# A minibinder at the surface of TusB

The starting design was a 72-residue minibinder with a short N-terminal strand followed by helices. It had no reliably predicted position on its target, protein TusB from Buchnera aphidicola subsp. Acyrthosiphon pisum.

Target sequence: MLHTLMKSPFETNVSLVISMLKKSDDFLALQDGVLIALKDNIFLKSIIMSPVKLYLIKEDVYARGIRKNISREFILINYIHFVSLTLKHKKQMTW

Starting binder sequence: GVVFELSEKALKEFVEVAKKKDFKDPYARKLKKVLLEAVEKGDEKEARGAAVALIIKNAGEDEEFAEEFLNS

Structure prediction before any mutation:
Amino acid sequence: MLHTLMKSPFETNVSLVISMLKKSDDFLALQDGVLIALKDNIFLKSIIMSPVKLYLIKEDVYARGIRKNISREFILINYIHFVSLTLKHKKQMTW
Amino acid sequence: GVVFELSEKALKEFVEVAKKKDFKDPYARKLKKVLLEAVEKGDEKEARGAAVALIIKNAGEDEEFAEEFLNS
Repeated sequence: MLHTLMKSPFETNVSLVISMLKKSDDFLALQDGVLIALKDNIFLKSIIMSPVKLYLIKEDVYARGIRKNISREFILINYIHFVSLTLKHKKQMTW
Repeated sequence: GVVFELSEKALKEFVEVAKKKDFKDPYARKLKKVLLEAVEKGDEKEARGAAVALIIKNAGEDEEFAEEFLNS
């Protein structure tokens, strides 16, 4: 299942999100959700240890001026890669 | 959170709606272009992927719209 976070992690039950991540899943943050990848984010250790690959929409990271503050564990992707993630997974979970 | 899966029927309906919608976000416009090009080529897999990506991109602004297409 592809998990997507569009809202700020500070407005989201991130512990619940992490608890639902399974080995076959992928996680994508976009819009304000990209703040979850900030190096100083209190949830960072927990989400990095989850069994999924972690992705960020590059445009949303750049629009917020946080590119240099993003954890290296997150993979920056463009709209083509986003389409590929949605092809890989039949089901989506939007947070 | 919302769990969804885009059916073939919902995909066809979404394509018709998306053709008429003017997306202001540059990323959403790129996704619309990918969607319509895939439909023209008959690439149903790519069209489905682009449609799902576009729905997710807009779900933060129009969650009810996304739900309409996910449960069809």

All structures here were predicted, and every rise or fall in binding was computed from them, not measured. Each candidate was built on the best design so far, the incumbent, and compared with it.

## The binder's strand and helices

The first candidate, V2Q/P26N/K30I, changed the binder's Val2 in the strand and Pro26 and Lys30 in helix 2, none of which had assignable contacts. Computed binding went down, and the starting design stayed. The candidate also lacked a settled placement, so contacts could not explain the decline.

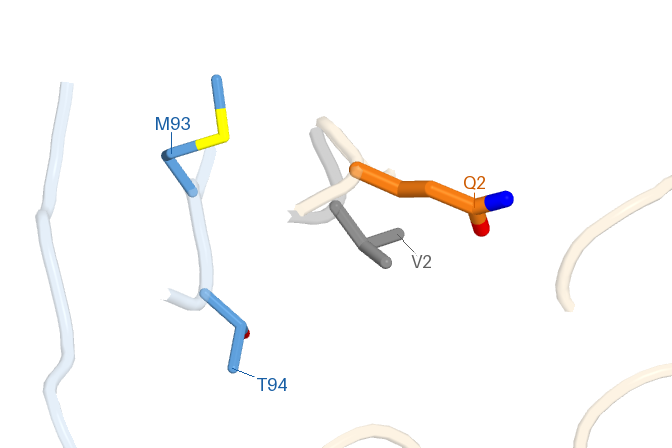
V2Q near target Met93 and Thr94, with the old side chain gray, the new one orange and the target's residues blue. Throughout, dashed lines are the polar contacts of just the one model drawn; the text goes by what most predictions agree on, which may be fewer bonds.

V3E/A59L/E63K altered the binder's Val3 in the strand, Ala59 in helix 3 and Glu63 in helix 4, again with no known partners. Computed binding rose sharply, and this became the incumbent. The binder now had a defined position: Glu3 lay against target Met1 and Met93 and formed a salt bridge with Lys91, while Leu59 rested on target Met6 and Thr94. Binder Lys63 made no lasting contact. The charge pair and leucine's larger nonpolar surface were both plausible contributors, but their effects could not be separated.

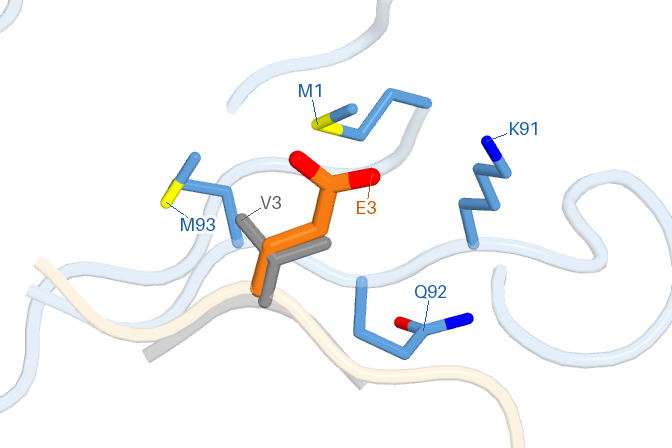
V3E with target Met1, Lys91, Gln92 and Met93.

G1M added a side chain at the binder's N-terminus, where Gly1 had grazed target Met93, Thr94 and Trp95. Computed binding held about level, and the change was not kept. The methionine lay against target Met20, Met93 and Trp95, but the salt bridge to target Lys91 and contacts with Tyr79 and Leu87 were lost, perhaps offsetting the gain.

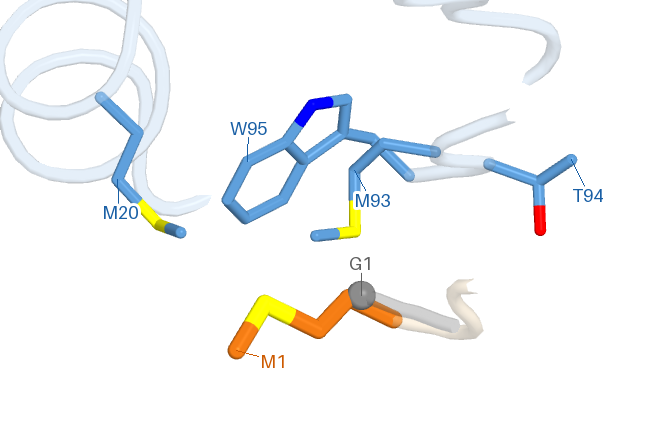
G1M with target Met20, Met93, Thr94 and Trp95.

## Helix 3 and its surroundings

Binder Lys45, in helix 3, leaned on target Leu87 before K45Y replaced it. There was no real movement in computed binding, so lysine stayed. The tyrosine kept that contact and added a hydrogen bond to the Leu87 backbone. Such a bond may gain little when it replaces bonds to water.

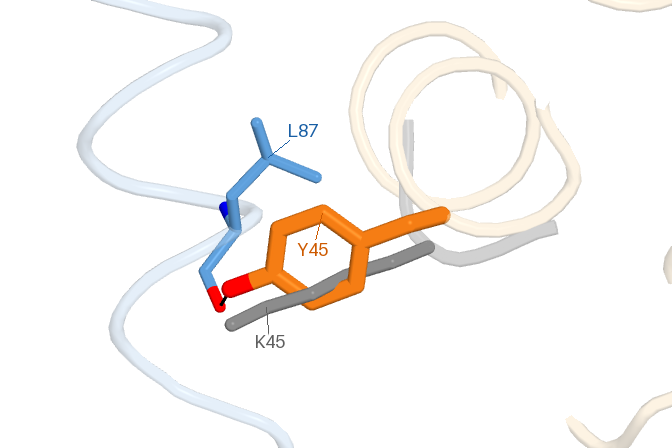
K45Y beside target Leu87.

G60I placed a branched side chain late in helix 3, where binder Gly60 had only brushed target Met6 and Gln31. Computed binding was essentially unchanged, and the incumbent stood. Isoleucine packed against both residues, and binder Val34 reached target Val83. However, binder Leu31, Lys45 and Ile56 lost touch with target Tyr79, Leu87 and Gln92, respectively, suggesting an even trade.

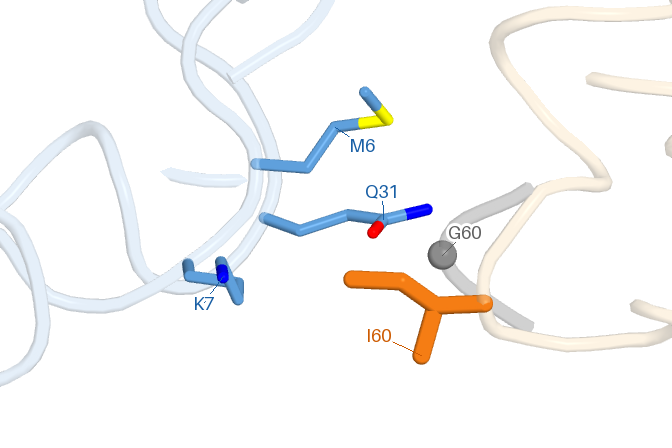
G60I with target Met6, Lys7 and Gln31.

K45P substituted proline for the binder lysine resting on target Leu87. Computed binding fell steeply, and the candidate was dropped. The binder could no longer be placed with confidence. Since tyrosine had been tolerated here, the likely cause was proline's constrained backbone disturbing helix 3, more than the loss of charge.

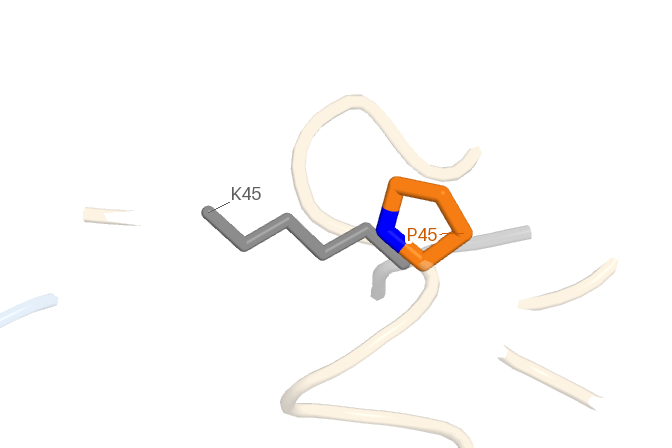
K45P, with the old binder laid onto the new pose and no target residue near enough to draw.

Next came V15T/E46L/G60D. Binder Val15, in helix 1, had no consistent partner; in helix 3, Glu46 skimmed target Val83 and Leu87, and Gly60 skimmed target Met6 and Gln31. The set lowered computed binding and was discarded. Thr15 and Leu46 engaged the target no more than their predecessors, while Asp60 pressed against target Gln31. Binder Arg48 gained a hydrogen bond to the backbone of target Leu87, but packing contacts with target Glu59, Leu87 and Gln92 were lost. Crowding an unpaired carboxylate against the target may have been costly, though G60D was never tried alone.

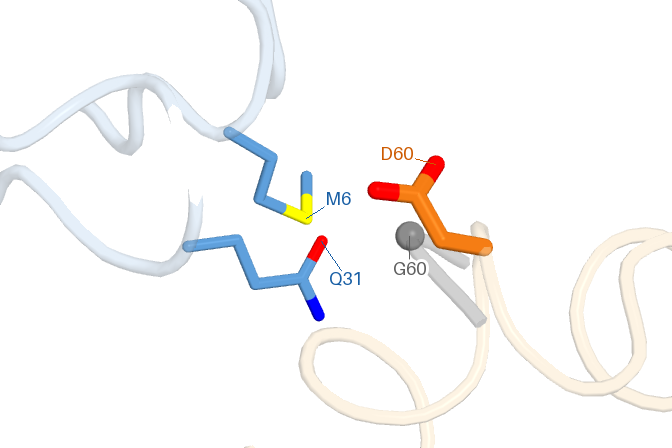
G60D with target Met6 and Gln31.

I56L/K57M/L59H changed a cluster in helix 3. Binder Ile56 had nestled among target Thr4, Met6, Leu30, Phe82 and Gln92; binder Lys57 had made a backbone hydrogen bond to target Gln31; and binder Leu59 had covered target Met6 and Thr94. Computed binding dropped far below that of the incumbent, which stayed. No dependable placement remained. Reshaping this largely nonpolar patch probably spoiled its fit, but no single change could be blamed.

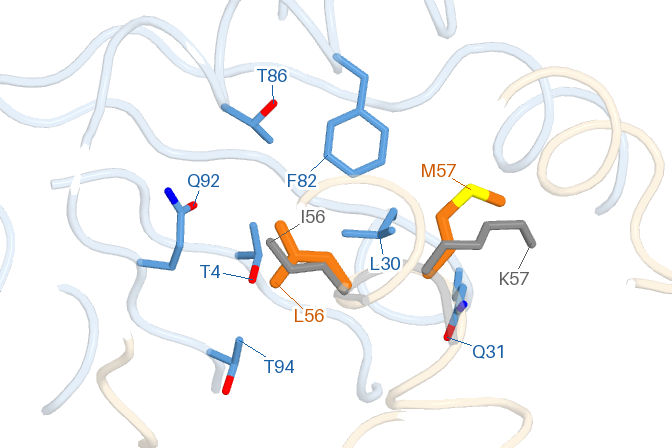
I56L and K57M amid target Thr4, Leu30, Gln31, Phe82 and Gln92.

L59R changed only the binder leucine lying on target Met6 and Thr94. Computed binding went down, so leucine was retained. Arginine still touched Met6 and hydrogen-bonded to Thr94, but binder Glu5 and Lys45 parted from target Lys91 and Leu87, respectively. A compact nonpolar side chain seemed to suit the methionine surface better than a long, charged one.

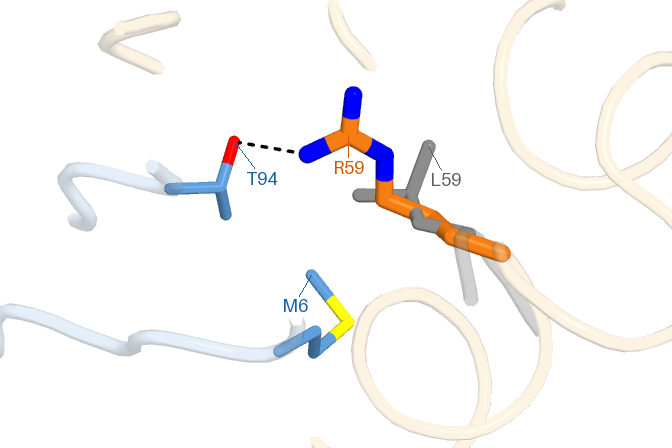
L59R with target Met6 and Thr94.

E61S shortened binder Glu61, a helix 3 residue in marginal contact with target Gln31. With computed binding about the same, the incumbent remained. Serine had no stable partner, and the salt bridge from binder Glu3 to target Lys91 disappeared, suggesting that neither interaction contributed much.

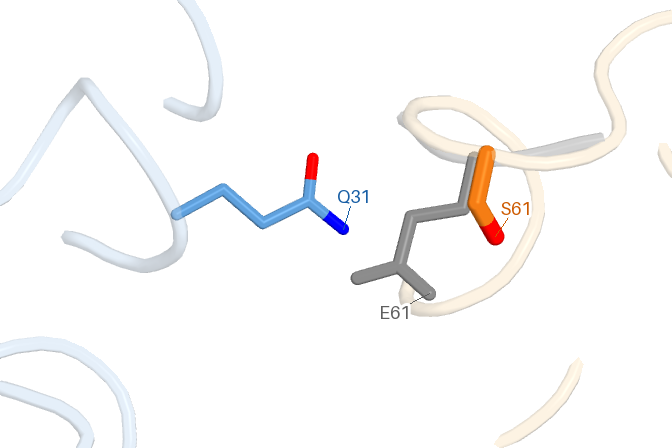
E61S near target Gln31.

V52T exchanged a methyl group for a hydroxyl where binder Val52, in helix 3, met target Thr86 and Gln92. Computed binding stayed roughly flat, and valine was kept. Threonine held the same partners, while a hydrogen bond from binder Lys57 replaced binder Leu31's contact with target Tyr79. The similar shape probably sufficed beside these polar neighbors.

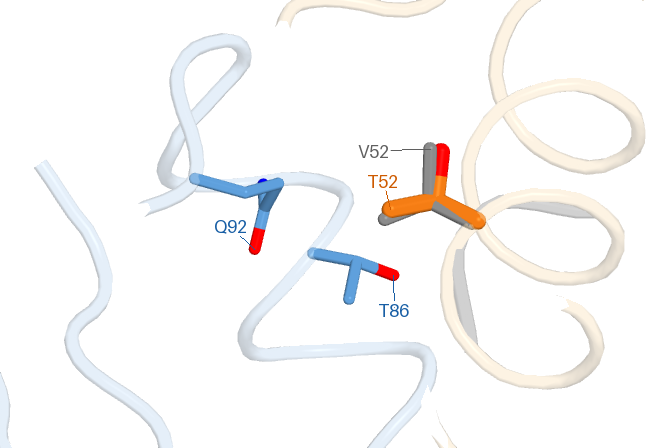
V52T with target Thr86 and Gln92.

## In and around the strand pairing

V2H changed binder Val2, whose backbone hydrogen-bonded to target Thr94, including a main-chain pairing. It made no appreciable difference to computed binding and was not adopted. Histidine preserved those bonds, as expected for interactions that need no particular side chain. Elsewhere, binder Arg48 approached the like-charged target Lys90, and binder Lys45 left target Leu87.

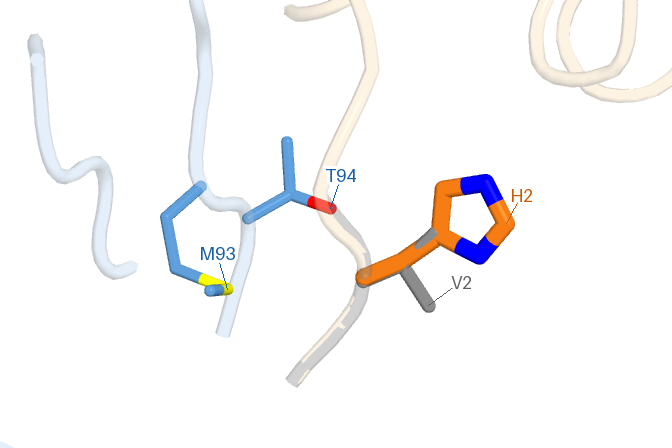
V2H with target Met93 and Thr94.

G1L/I56L/K57N involved binder Gly1, at the fringe of target Met93 to Trp95; binder Ile56, in the patch around target Leu30 and Phe82; and binder Lys57, bonded through its backbone to target Gln31. Computed binding declined, and none was carried forward. Leu1 lay on target Met93 and Trp95, and Asn57 kept the backbone bond, but Leu56 retained only target Phe82. Among other shifts, a salt bridge to target Lys90 replaced the one to Lys91, and binder Lys63 neared the like charge of target Lys7. Leucine's different branching may have fitted the patch poorly, although the accompanying changes left this uncertain.

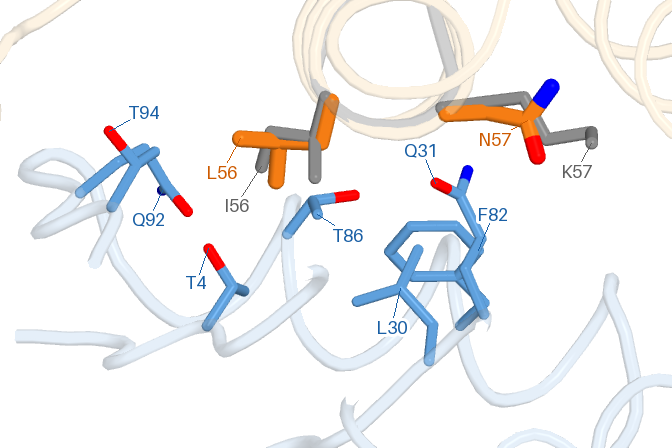
I56L and K57N amid target Thr4, Leu30, Gln31, Phe82 and Gln92.

F4N replaced binder Phe4, which paired its backbone with target Gln92 and packed across Gln92 and Thr94. The result was a large fall in computed binding, and phenylalanine stayed. Asparagine kept the pairing but lost the packing. Nearby, binder Val2 lost a hydrogen bond to target Thr94, and binder Glu5 came away from target Lys90 and Lys91. New contacts, including a salt bridge from binder Lys30 to target Glu59, did not compensate. The ring probably helped seat the whole strand.

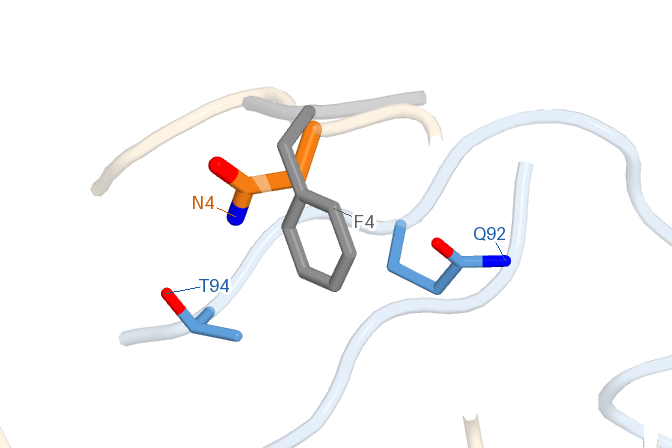
F4N with target Gln92 and Thr94.

E3Y put a ring in place of binder Glu3, which touched target Met1 and Met93 and paired its charge with Lys91. Computed binding went up, making this the incumbent. Tyrosine lay against the same target residues without the salt bridge, while binder Glu5 and Ile56 lost contact with target Lys91 and Gln92, respectively. A broad aromatic face likely suited the methionines and the lysine's hydrocarbon stem better than a carboxylate did.

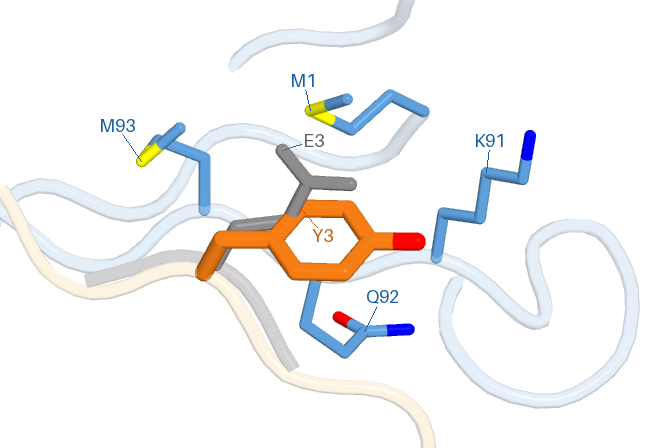
E3Y with target Met1, Lys91, Gln92 and Met93.

## The helical face

Y27F removed the hydroxyl from binder Tyr27, which sat in helix 2 against target Glu59 and Tyr79. This raised computed binding, and the change was carried forward. Phenylalanine kept both partners and also reached target Ile57 and Phe82, although binder Leu31 drew away from target Tyr79. Without a polar tip to satisfy, the ring could apparently settle further into this nonpolar site.

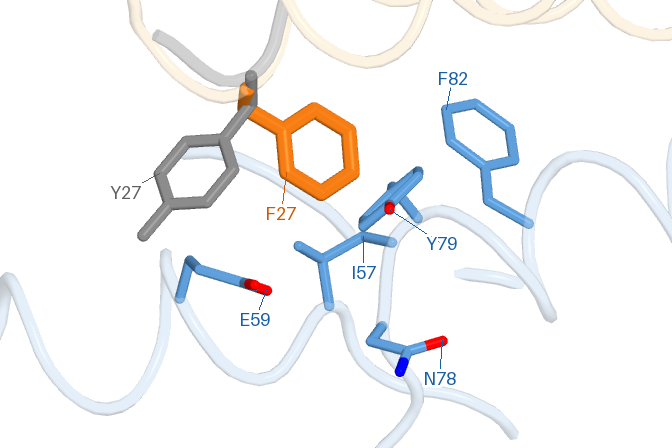
Y27F with target Ile57, Glu59, Asn78, Tyr79 and Phe82.

R48I changed binder Arg48, a helix 3 residue with no persistent target contact. Computed binding went down, leaving the incumbent in place. Isoleucine found no partner either, and binder Leu31 regained target Tyr79. The contacts did not explain the loss.

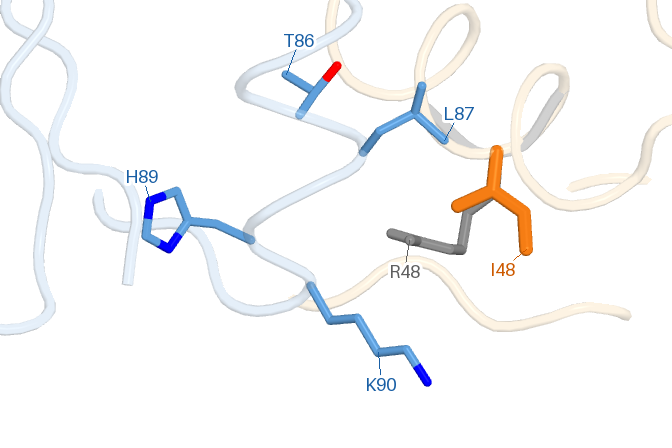
R48I near target Thr86, Leu87, His89 and Lys90.

G49N/V52T/G60S ran along helix 3. Binder Gly49 had made a backbone hydrogen bond to target Thr86, binder Val52 had met target Thr86 and Gln92, and binder Gly60 lay near target Met6 and Gln31. Computed binding plunged, and the candidate was rejected. Its position on the target became uncertain. V52T alone had been neutral in an earlier incumbent, and position 60 had accepted isoleucine, so crowding at position 49 was the leading, though unproven, explanation.

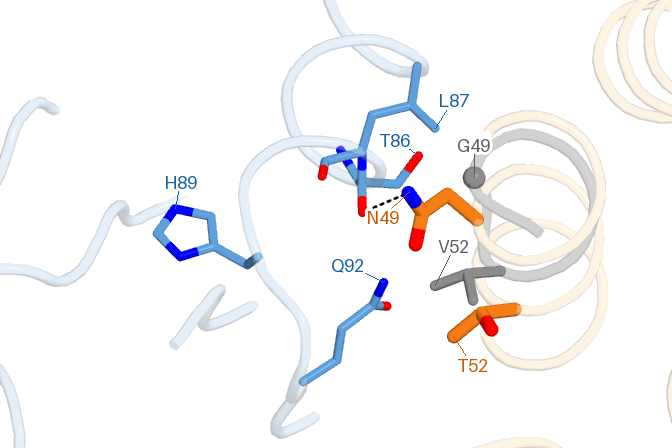
G49N and V52T with target Thr86, Leu87, His89 and Gln92.

## The whole interface

The best design was the Y27F candidate, which differed from the start by V3Y/Y27F/A59L/E63K. Its computed binding was far above the starting design's, and its interface was predicted with confidence.

Final binder sequence: GVYFELSEKALKEFVEVAKKKDFKDPFARKLKKVLLEAVEKGDEKEARGAAVALIIKNLGEDKEFAEEFLNS

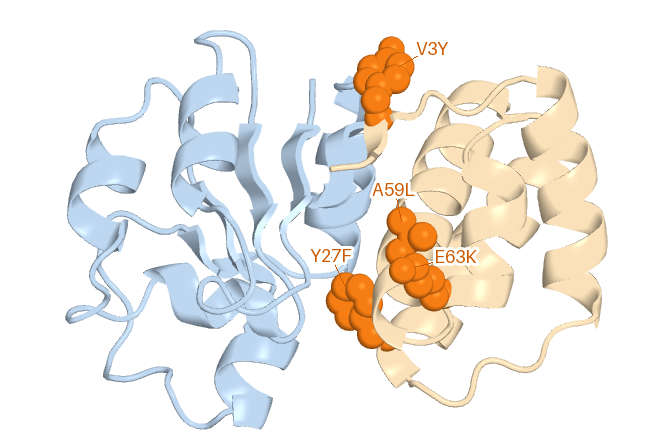
The final complex, with the target pale blue, the binder pale orange and the side chains that differ from the start as orange spheres.

The predictions favored a binder strand paired with target Gln92 and Thr94 and reinforced by aromatic side chains. Binder Tyr3 covered target Met1, Lys91 and Met93, and binder Phe4 supplied packing that asparagine could not replace. Position 2 worked through its backbone and accepted either valine or histidine.

On the binder's helices, they favored well-fitted nonpolar residues: phenylalanine at 27 against target Ile57, Tyr79 and Phe82, and leucine at 59 against target Met6 and Thr94. Isoleucine at 56, among target Thr4, Met6, Leu30 and Phe82, and glycine at 49, beside target Thr86, also appeared worth keeping, though that evidence came from combined changes. Position 52 took valine or threonine, and extra bulk at 1, 45 or 60 brought no predicted gain.

The binder changes to avoid, by these predictions, were proline at 45, a small polar residue at 4, arginine at 59 and isoleucine at 48. Overall, the modelled target rewarded close nonpolar packing around a paired strand more than added hydrogen bonds or charge pairs.